Target, a beta/gamma crystallin from Burkholderiaceae (possibly a single domain of the protein): MIRRALAIIALALAQQAYAKPLAIPNDDSAADKAIAITTQYQLTHDNVECLQFDTFDKGTFYVVRVREIRPKACGGAPDVSPTLFFLKIRKSYGRTLMSADGDGSRYVLPKRVTKSD

Starting design, a 63-residue minibinder: MENYSPETWARIFEVLDRNREEIERKFREVIEGAERSPEEGARALRDLLSRIKNLIRIAIAQQ

Here is the predicted structure of the unmutated complex.
């Protein structure tokens, strides 16, 4: 009887010891990942300095809204900040998907934007 | 907690200075928004701080 209780307790403690740390544990890490993915895959022609990354915690993943910021240096109207796309970033492994549509209803693998200027 | 190198601090200040006009405009929006309502002032403040933090993050990532 006592040996079974100890075995159950040991199993529970072992399961806690195997919990994986998050690859993306907070908003700052999500924003860093979003910046890296956006620049690495060239998801926009905009200078990264002309982008704003807004992070939203969704539980098991983050959504990062990537917006254009158009100060004079970025050649635009400063009161206009359109959303370019969303990134969905899994907390546990950092898997990152890109919105396929402007409303963020569908996500696909990140896709380089090299076709039209 | 972590101290940035002098080179990293220089990049941060350069990025902020390059975007100085935008930051000043957003600061004016905080003042003007707060005059209209506390909610507009708070939203404008969050937007300003979010933009500054974003620019700092970008400056750090450049190295």
């Amino acid at each position: 009887m006592i040996r079974r209780a100890l075995a159950i307790i040991a199993l529970a403690l072992a399961q806690q010891a195997y919990a994986k740390p998050l690859a993306i544990p907070n908003d700052d890490s999500a924003a860093d990942k979003a910046i890296a993915i956006t620049t690495q895959y060239q998801l926009t022609h905009d200078n990264v300095e002309c982008l704003q990354f807004d992070t939203f915690d969704k539980g098991t993943f983050y959504v990062v809204r990537v917006r254009e910021i158009r100060p004079k240096a970025c050649g635009g109207a400063p009161d206009v900040s359109p959303t370019l796309f969303f990134l969905k970033i899994r907390k546990s492994y950092g898997r990152t998907l890109m919105s396929a549509d402007g409303d963020g209803s569908r996500y696909v693998l990140p896709k380089r934007v090299t076709k039209s200027d | 907690m972590e101290n940035y190198s002098p080179e990293t601090w220089a990049r941060i200040f350069e990025v902020l200075d390059r975007n100085r006009e935008e930051i000043e405009r957003k600061f004016r929006e905080v003042i003007e928004g707060a005059e209209r309502s506390p909610e507009e002032g708070a939203r404008a403040l969050r937007d300003l701080l979010s933009r500054i933090k974003n620019l700092i993050r970008i400056a750090i990532a450049q190295q």

The site on the target comprised a helical patch (D27, D28, A31, D32, I35), strand residues (L51 to T55, R67) and loops (V48 to C50, I69, P71 to C74, P78, S81). It offered acidic side chains, exposed backbone and several nonpolar surfaces. All structures and changes in binding described here were predicted by computation, and none was measured.

The starting design met this site with two helices. On helix 1, R18 formed a salt bridge with target E49, N19 hydrogen-bonded to the same residue, and E22 and R25 rested on target P71 and P78. On helix 2, S50, R51 and N54 made hydrogen bonds along target E49 to F53, K53 and R57 paired with the aspartates of the target's helical patch, and I58 lay against target V48 and E49. Each candidate was built on the best design so far, called the reference, and compared with it. Swaps always refer to binder residues.

The first candidate, R18I, scored far below the starting design. R18 on helix 1 had supplied a positive partner for target E49, which isoleucine could not do. The variant had no dependable placement on the target, suggesting that the starting interface relied on that charge pair.

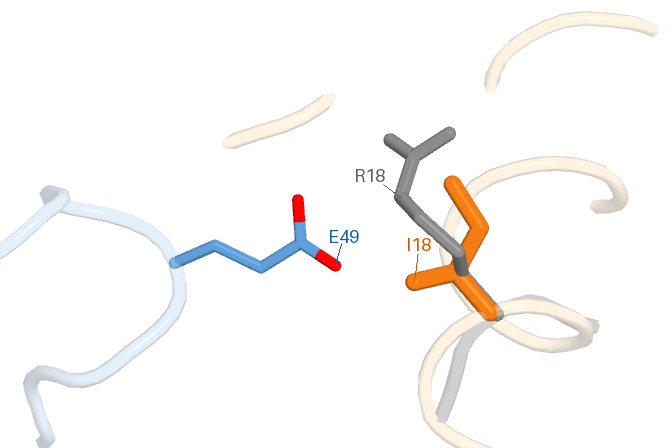
R18I beside target E49, with the variant laid onto the earlier design's pose; in the close-ups the old side chain is gray, the new one orange and target residues blue. Each close-up shows one of several predicted models, with close polar atoms joined by dashes; only those that persist from model to model count as bonds in the text.

R25L scored level with the reference. R25, farther along helix 1, had leaned on target P78, whereas leucine found no lasting contact. Binder R57 gained packing against target D28, and binder S50 lost a backbone hydrogen bond with target Q52. The P78 contact appeared dispensable, and the reference stayed as it was.

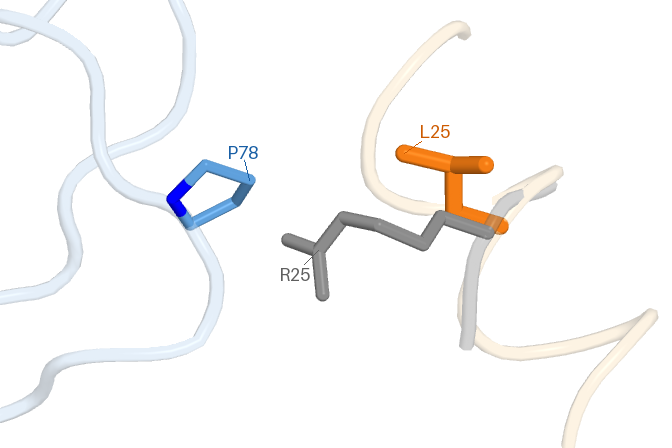
R25L with target P78.

N19Q was a better predicted binder and became the reference. The asparagine's hydrogen bond to target E49 gave way to glancing contacts with E49, P71, A73 and C74. Elsewhere, binder V15 came to rest on target E49, and binder R51 gained a hydrogen bond to target Q52. Glutamine carries the same amide one carbon farther out. Since its own contacts were faint, the benefit may have come from a small adjustment in how both helices sat.

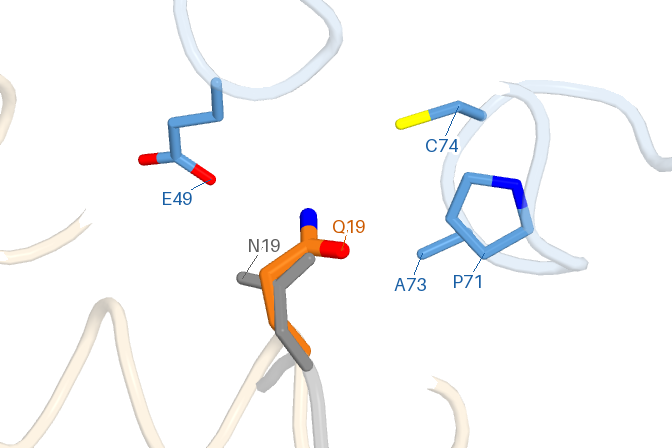
N19Q with target E49, P71, A73 and C74.

The calculation strongly disfavored L55E. L55 on helix 2 had only grazed target E49, yet with glutamate there the complex could not be modelled reliably. A negative charge next to E49 was one plausible cause, and the loss of a leucine that may have supported the binder's own core was another.

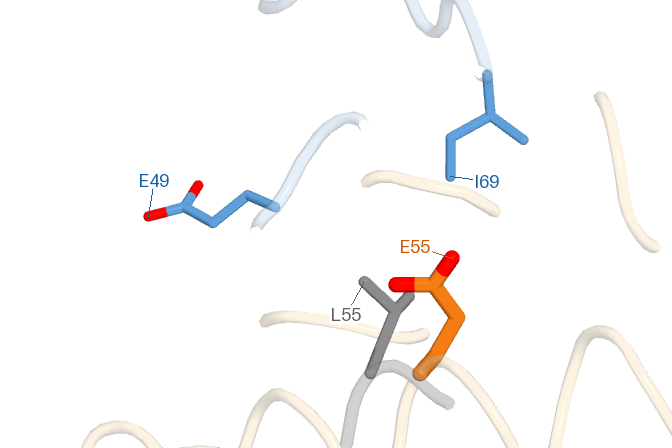
L55E with target E49 and I69.

R18K/R51V underperformed badly in silico. R18 had paired with target E49, while R51 on helix 2 had hydrogen-bonded to the backbone of target E49 and L51 and to Q52, and had lain along I69. Lysine kept the charge at 18 with less reach, and valine could make none of the side-chain hydrogen bonds at 51. No convincing complex emerged, and either swap could have been responsible.

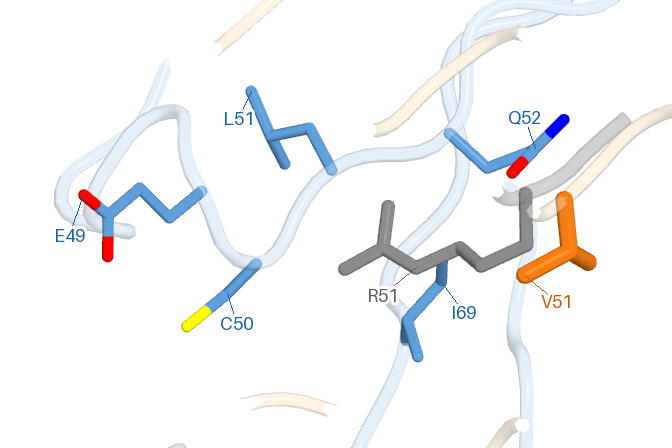
R51V with target E49, C50, L51, Q52 and I69.

R51K alone was also far inferior by the score. The positive charge was retained, but the binder no longer docked with any certainty. Arginine's flat guanidinium group can donate hydrogen bonds to several acceptors at once, as it apparently did around target E49, L51 and Q52. In this reference, lysine's single amine seemed an inadequate substitute.

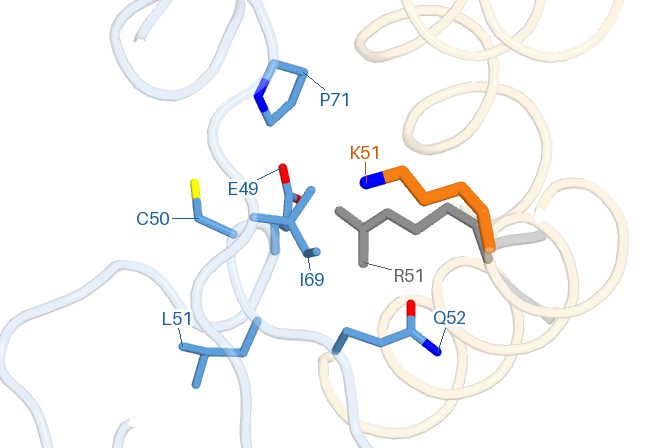
R51K with target E49, C50, L51, Q52, I69 and P71.

E21S/R51Y/I58L gave a much poorer predicted binder. E21 on helix 1 had just brushed target K72, R51 had held the backbone beside it at target E49 and L51, and I58 on helix 2 had covered target V48 and E49. The candidate shortened the first, put a ring in place of the second and moved the branch point of the third. Its position on the target was unresolved. Losing R51 may have been enough, so little could be learned about the other two swaps.

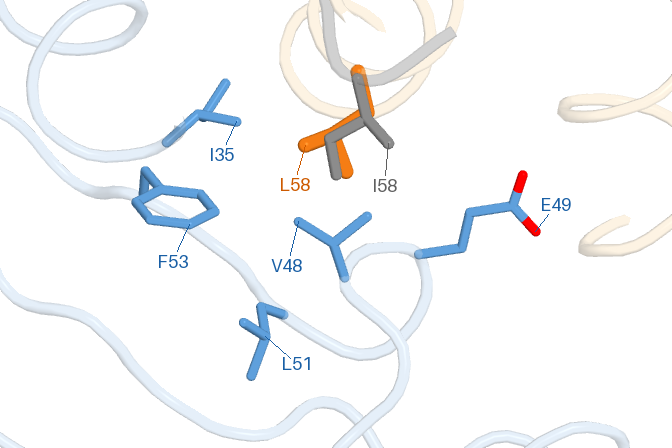
I58L with target I35, V48, E49, L51 and F53.

With Q19F/E22A the score was essentially unchanged. Phenylalanine made fuller contact with target E49, P71, A73 and C74, which glutamine had only skimmed, and alanine kept the contact that E22 had made with target P71. Binder R57 gained a hydrogen bond to the backbone of target D28, and binder Q62 reached target E49. Against this, the V15 contact and the bond from R51 to target Q52 were lost, and binder E29 came near the like-charged target D79. The loops evidently had room for a ring, but gains and losses seemed to cancel, and the pair was not kept.

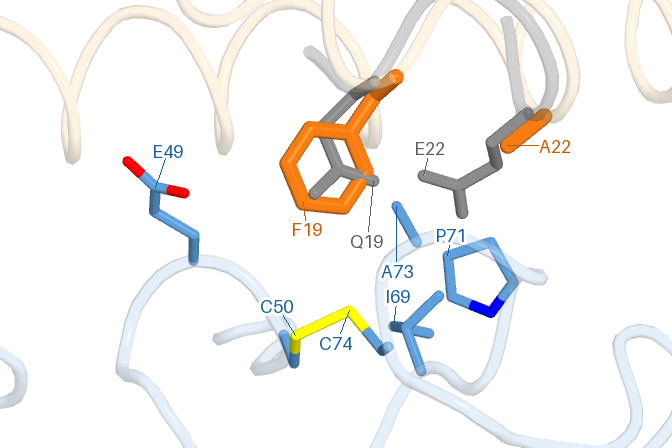
Q19F/E22A with target E49, C50, I69, P71, A73 and C74.

Q19D/E22K scored far below the reference. It put a short acid at position 19, close to target E49, and reversed the charge of the residue resting on target P71. The prediction settled on no reliable arrangement. Repulsion between binder D19 and target E49 was a reasonable suspect, although the two swaps were not separated.

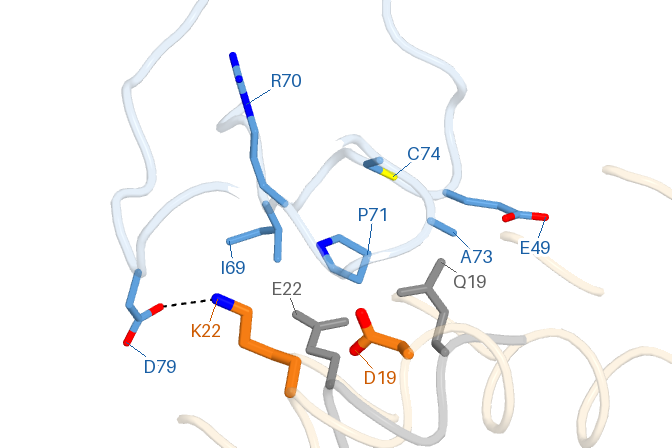
Q19D/E22K with target E49, I69, R70, P71, A73, C74 and D79.

E22W outperformed the reference in silico and replaced it. Glutamate had lain against target P71, and tryptophan lay against target I69, a nonpolar partner suited to its broad ring. Its neighbours also engaged the loops: binder Q19 hydrogen-bonded to the backbone of target E49, and binder E21 to that of target K72. Binder R51 lost its bond to target Q52. The gain may have owed as much to this reseating of helix 1 as to the ring itself.

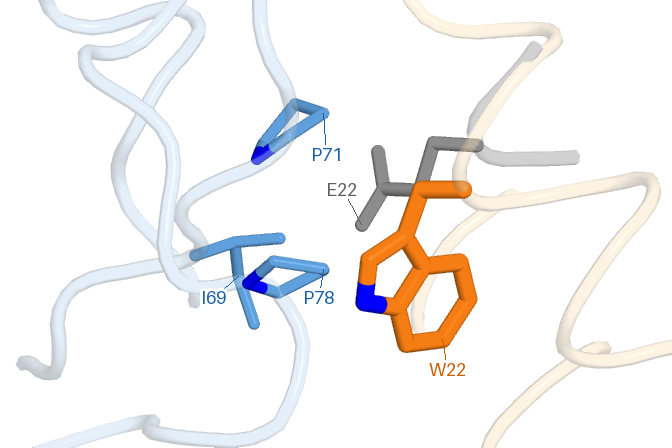
E22W with target I69, P71 and P78.

The next candidate, E21A, was a poorer predicted binder. By now E21 both rested on target P71 and hydrogen-bonded to the backbone of K72, and alanine kept no regular contact with the target. A previously marginal residue had apparently become useful, with the length to cross the proline and a polar tip for the backbone beyond.

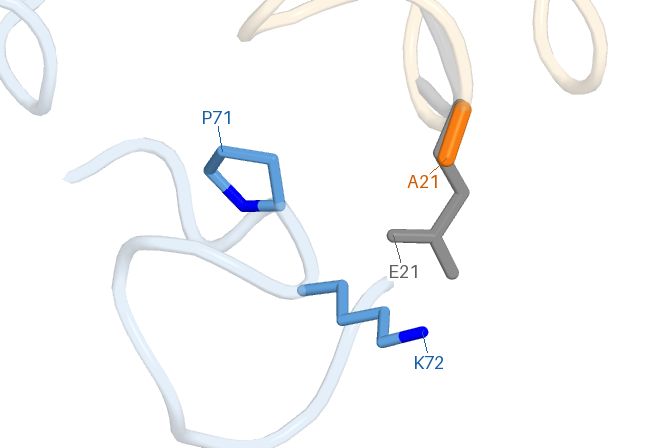
E21A with target P71 and K72.

L16F/R18I was favored by the calculation and was carried forward. Neither leucine nor phenylalanine at 16 stayed in touch with the target. I18 gave up the salt bridge to target E49 and packed against that residue instead, while binder R11 took over as its charge partner. Binder Q19 added a hydrogen bond to the backbone of target I69 and contact with P71, though binder R57 drew away from target A31 and I35.

R18I had scored far lower in the starting design, and the substitute salt bridge offered a possible reason for the difference. Whether F16, the earlier Q19 and W22, or all of them made this possible was not established.

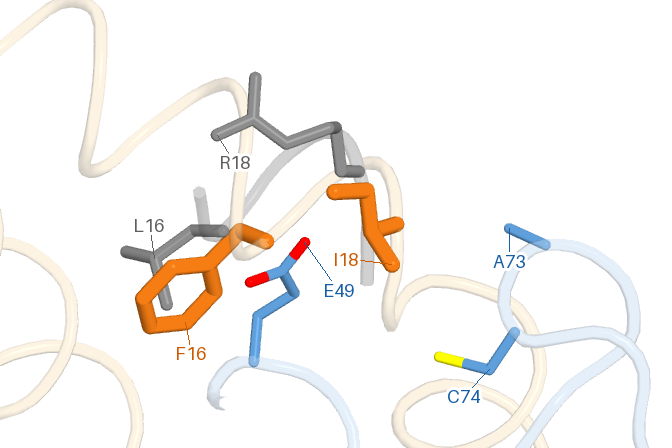
L16F/R18I with target E49, A73 and C74.

R51K/N54S fell far below the new reference in score. R51 had been bonded to target Q52 and the backbone of E49 and L51, and had touched I69. N54, a turn along helix 2, had lain on target Q52 and F53 and hydrogen-bonded to the F53 backbone. With both side chains shortened, no trustworthy complex was found, consistent with a weakened hold on the target strand.

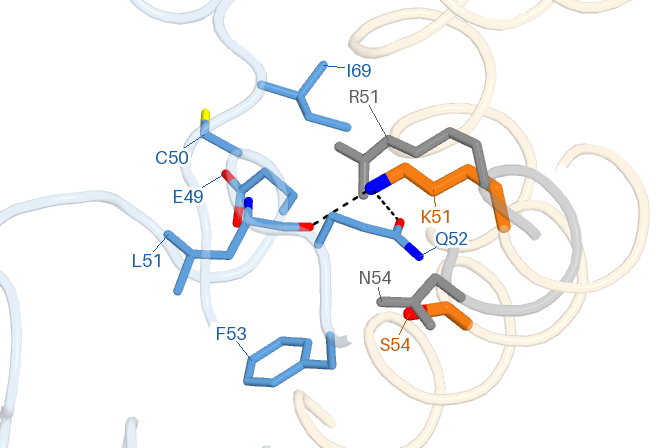
R51K/N54S with target E49, C50, L51, Q52, F53 and I69.

R51K by itself again underperformed by a wide margin in silico, and its docking remained uncertain. N54S was therefore not needed to explain the previous result. With tryptophan at 22, as with glutamate earlier, the binder appeared to depend on arginine's hydrogen bonds to the target backbone.

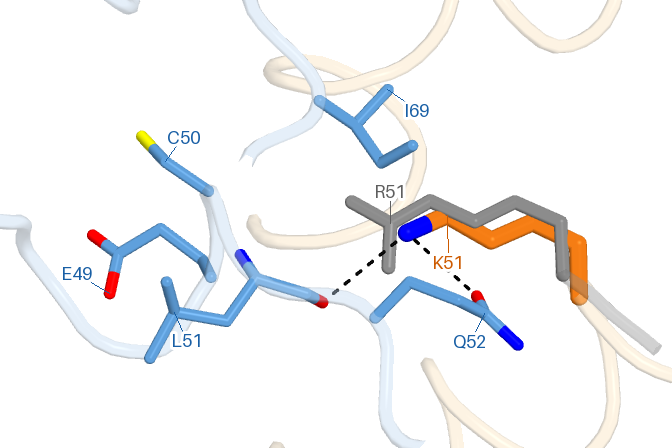
R51K with target E49, C50, L51, Q52 and I69.

W22D/R51K/N54S was superior by the score and became the reference. D22 kept contact with target I69. K51 lost the arginine's hydrogen bonds and its hold on I69, and simply lay against target Q52. S54 preserved the hydrogen bond to the backbone of target F53 and the packing on that residue. Binder Q19 now also rested on target I69, and binder D47 hydrogen-bonded to target Q52. There were apparent costs too: binder K26 approached the like-charged target R67, and the binder lost the contacts of V15 with target E49, S50 with Q52 and K53 with D28.

This candidate differed from R51K/N54S only by W22D, so aspartate at 22 accounted for the reversal in that background. Removing the bulky ring perhaps let the helices settle in a way that no longer required arginine. The separate worth of K51 and S54 here remained unknown.

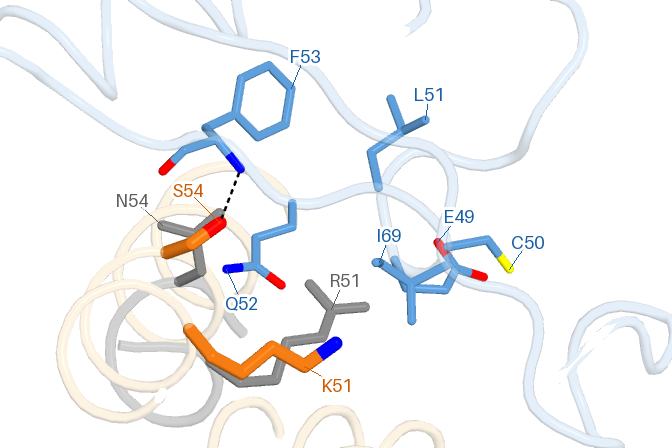
R51K/N54S, from the candidate that also carried W22D, with target E49, C50, L51, Q52, F53 and I69.

Q19N was heavily disfavored by the calculation. Q19 had linked two target loops, hydrogen-bonding to the backbone of E49 and I69 while lying on I69 and P71. With asparagine, no dependable binding mode was predicted. The shorter side chain had been workable in the starting design, where it bonded to target E49, but probably could not span the two loops in this arrangement.

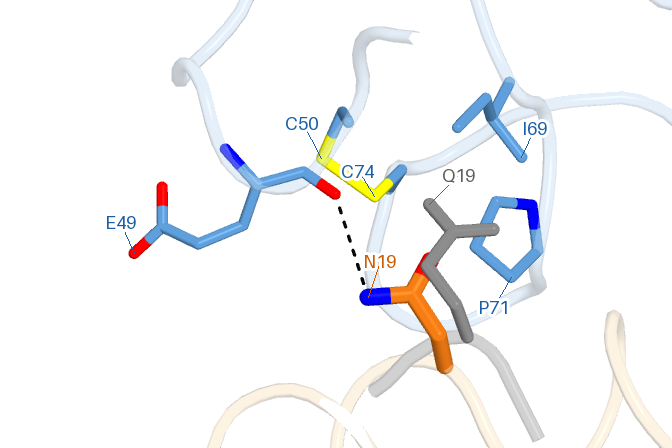
Q19N with target E49, C50, I69, P71 and C74.

D22E/R25L/K26S was a far poorer predicted binder. Along helix 1, D22 had rested on target I69, R25 had lightly touched target P78 and S81, and K26 had sat near target R67. Serine removed that like-charge pairing, and R25L had been neutral earlier, yet the variant could not be placed reliably. This candidate alone could not show which swap was responsible.

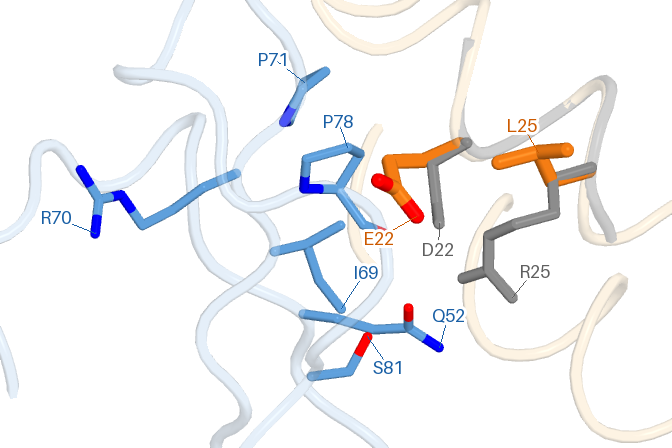
D22E/R25L with target Q52, I69, R70, P71, P78 and S81, the variant laid onto the earlier design's pose.

On its own, D22E scored far below the reference, so it could have accounted for much of the preceding drop. Glutamate still touched target I69. Binder K51 gained a hydrogen bond to target Q52, while binder D47 lost its own bond to Q52 and moved away from the like-charged target D54. These modest changes did not explain so large an effect. With charge unchanged, side-chain length seemed to matter once K51 and S54 were present.

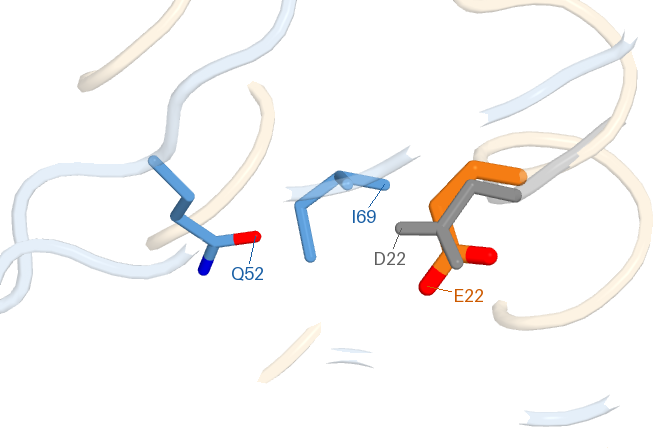
D22E with target Q52 and I69.

K53M/S54T/I58V was markedly inferior in silico. On helix 2, K53 had formed a salt bridge with target D27, S54 had bonded to the backbone of target F53, and I58 had nestled among target I35, V48, E49 and F53. The swaps removed the charge, added a branch beside the target strand and shrank the nonpolar side chain. No credible complex resulted, and any of the three could have contributed.

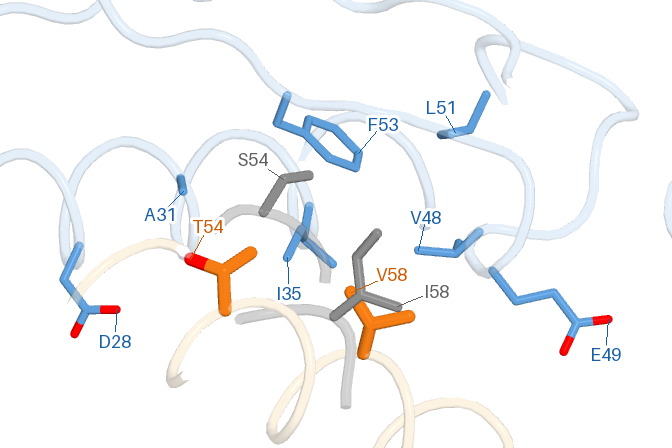
S54T/I58V with target D28, A31, I35, V48, E49, L51 and F53.

The best design overall came from the W22D/R51K/N54S candidate and differed from the start by L16F/R18I/N19Q/E22D/R51K/N54S. It scored far above the starting design, and its interface was predicted with confidence.

Final design: MENYSPETWARIFEVFDIQREDIERKFREVIEGAERSPEEGARALRDLLSKIKSLIRIAIAQQ

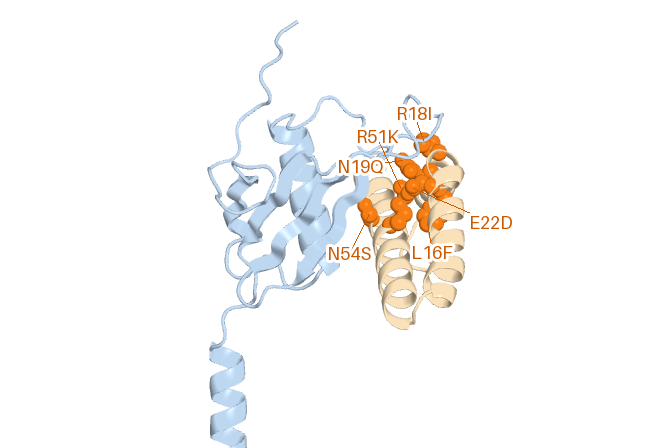
The whole final complex, with the target pale blue, the binder pale orange and the side chains that differ from the start shown as orange spheres.

On helix 1, the predictions favored glutamine at 19, long enough to reach the backbone of target E49 and I69, and glutamate at 21, lying across target P71 to the backbone of K72. Isoleucine at 18 suited target E49 in the candidate where R11 took over the salt bridge. Position 22 faced target I69 and was coupled to helix 2: tryptophan scored well alongside R51 and N54, but K51 and S54 scored well only with the short aspartate. Position 25 mattered little when changed alone.

On helix 2, the best-scoring arrangement had a small hydrogen-bonding residue at 54 for the backbone of target F53, and D47, S50 and K51 facing target Q52, D54 and R67. Positive side chains at 53 and 57 met target D27, D28 and D32, and isoleucine at 58 covered the nonpolar patch of target I35, V48 and F53. Apart from 51, these roles were inferred from modelled contacts and combined swaps.

The calculations argued against acids near target E49, at binder 55 and probably 19, against shortening 19 or 21 once they reached the target backbone, and against replacing R51 without an accompanying change at 22. Even swaps between similar residues, such as arginine to lysine, glutamine to asparagine and aspartate to glutamate, cost a great deal of predicted binding when their reach did not suit the rest of the design.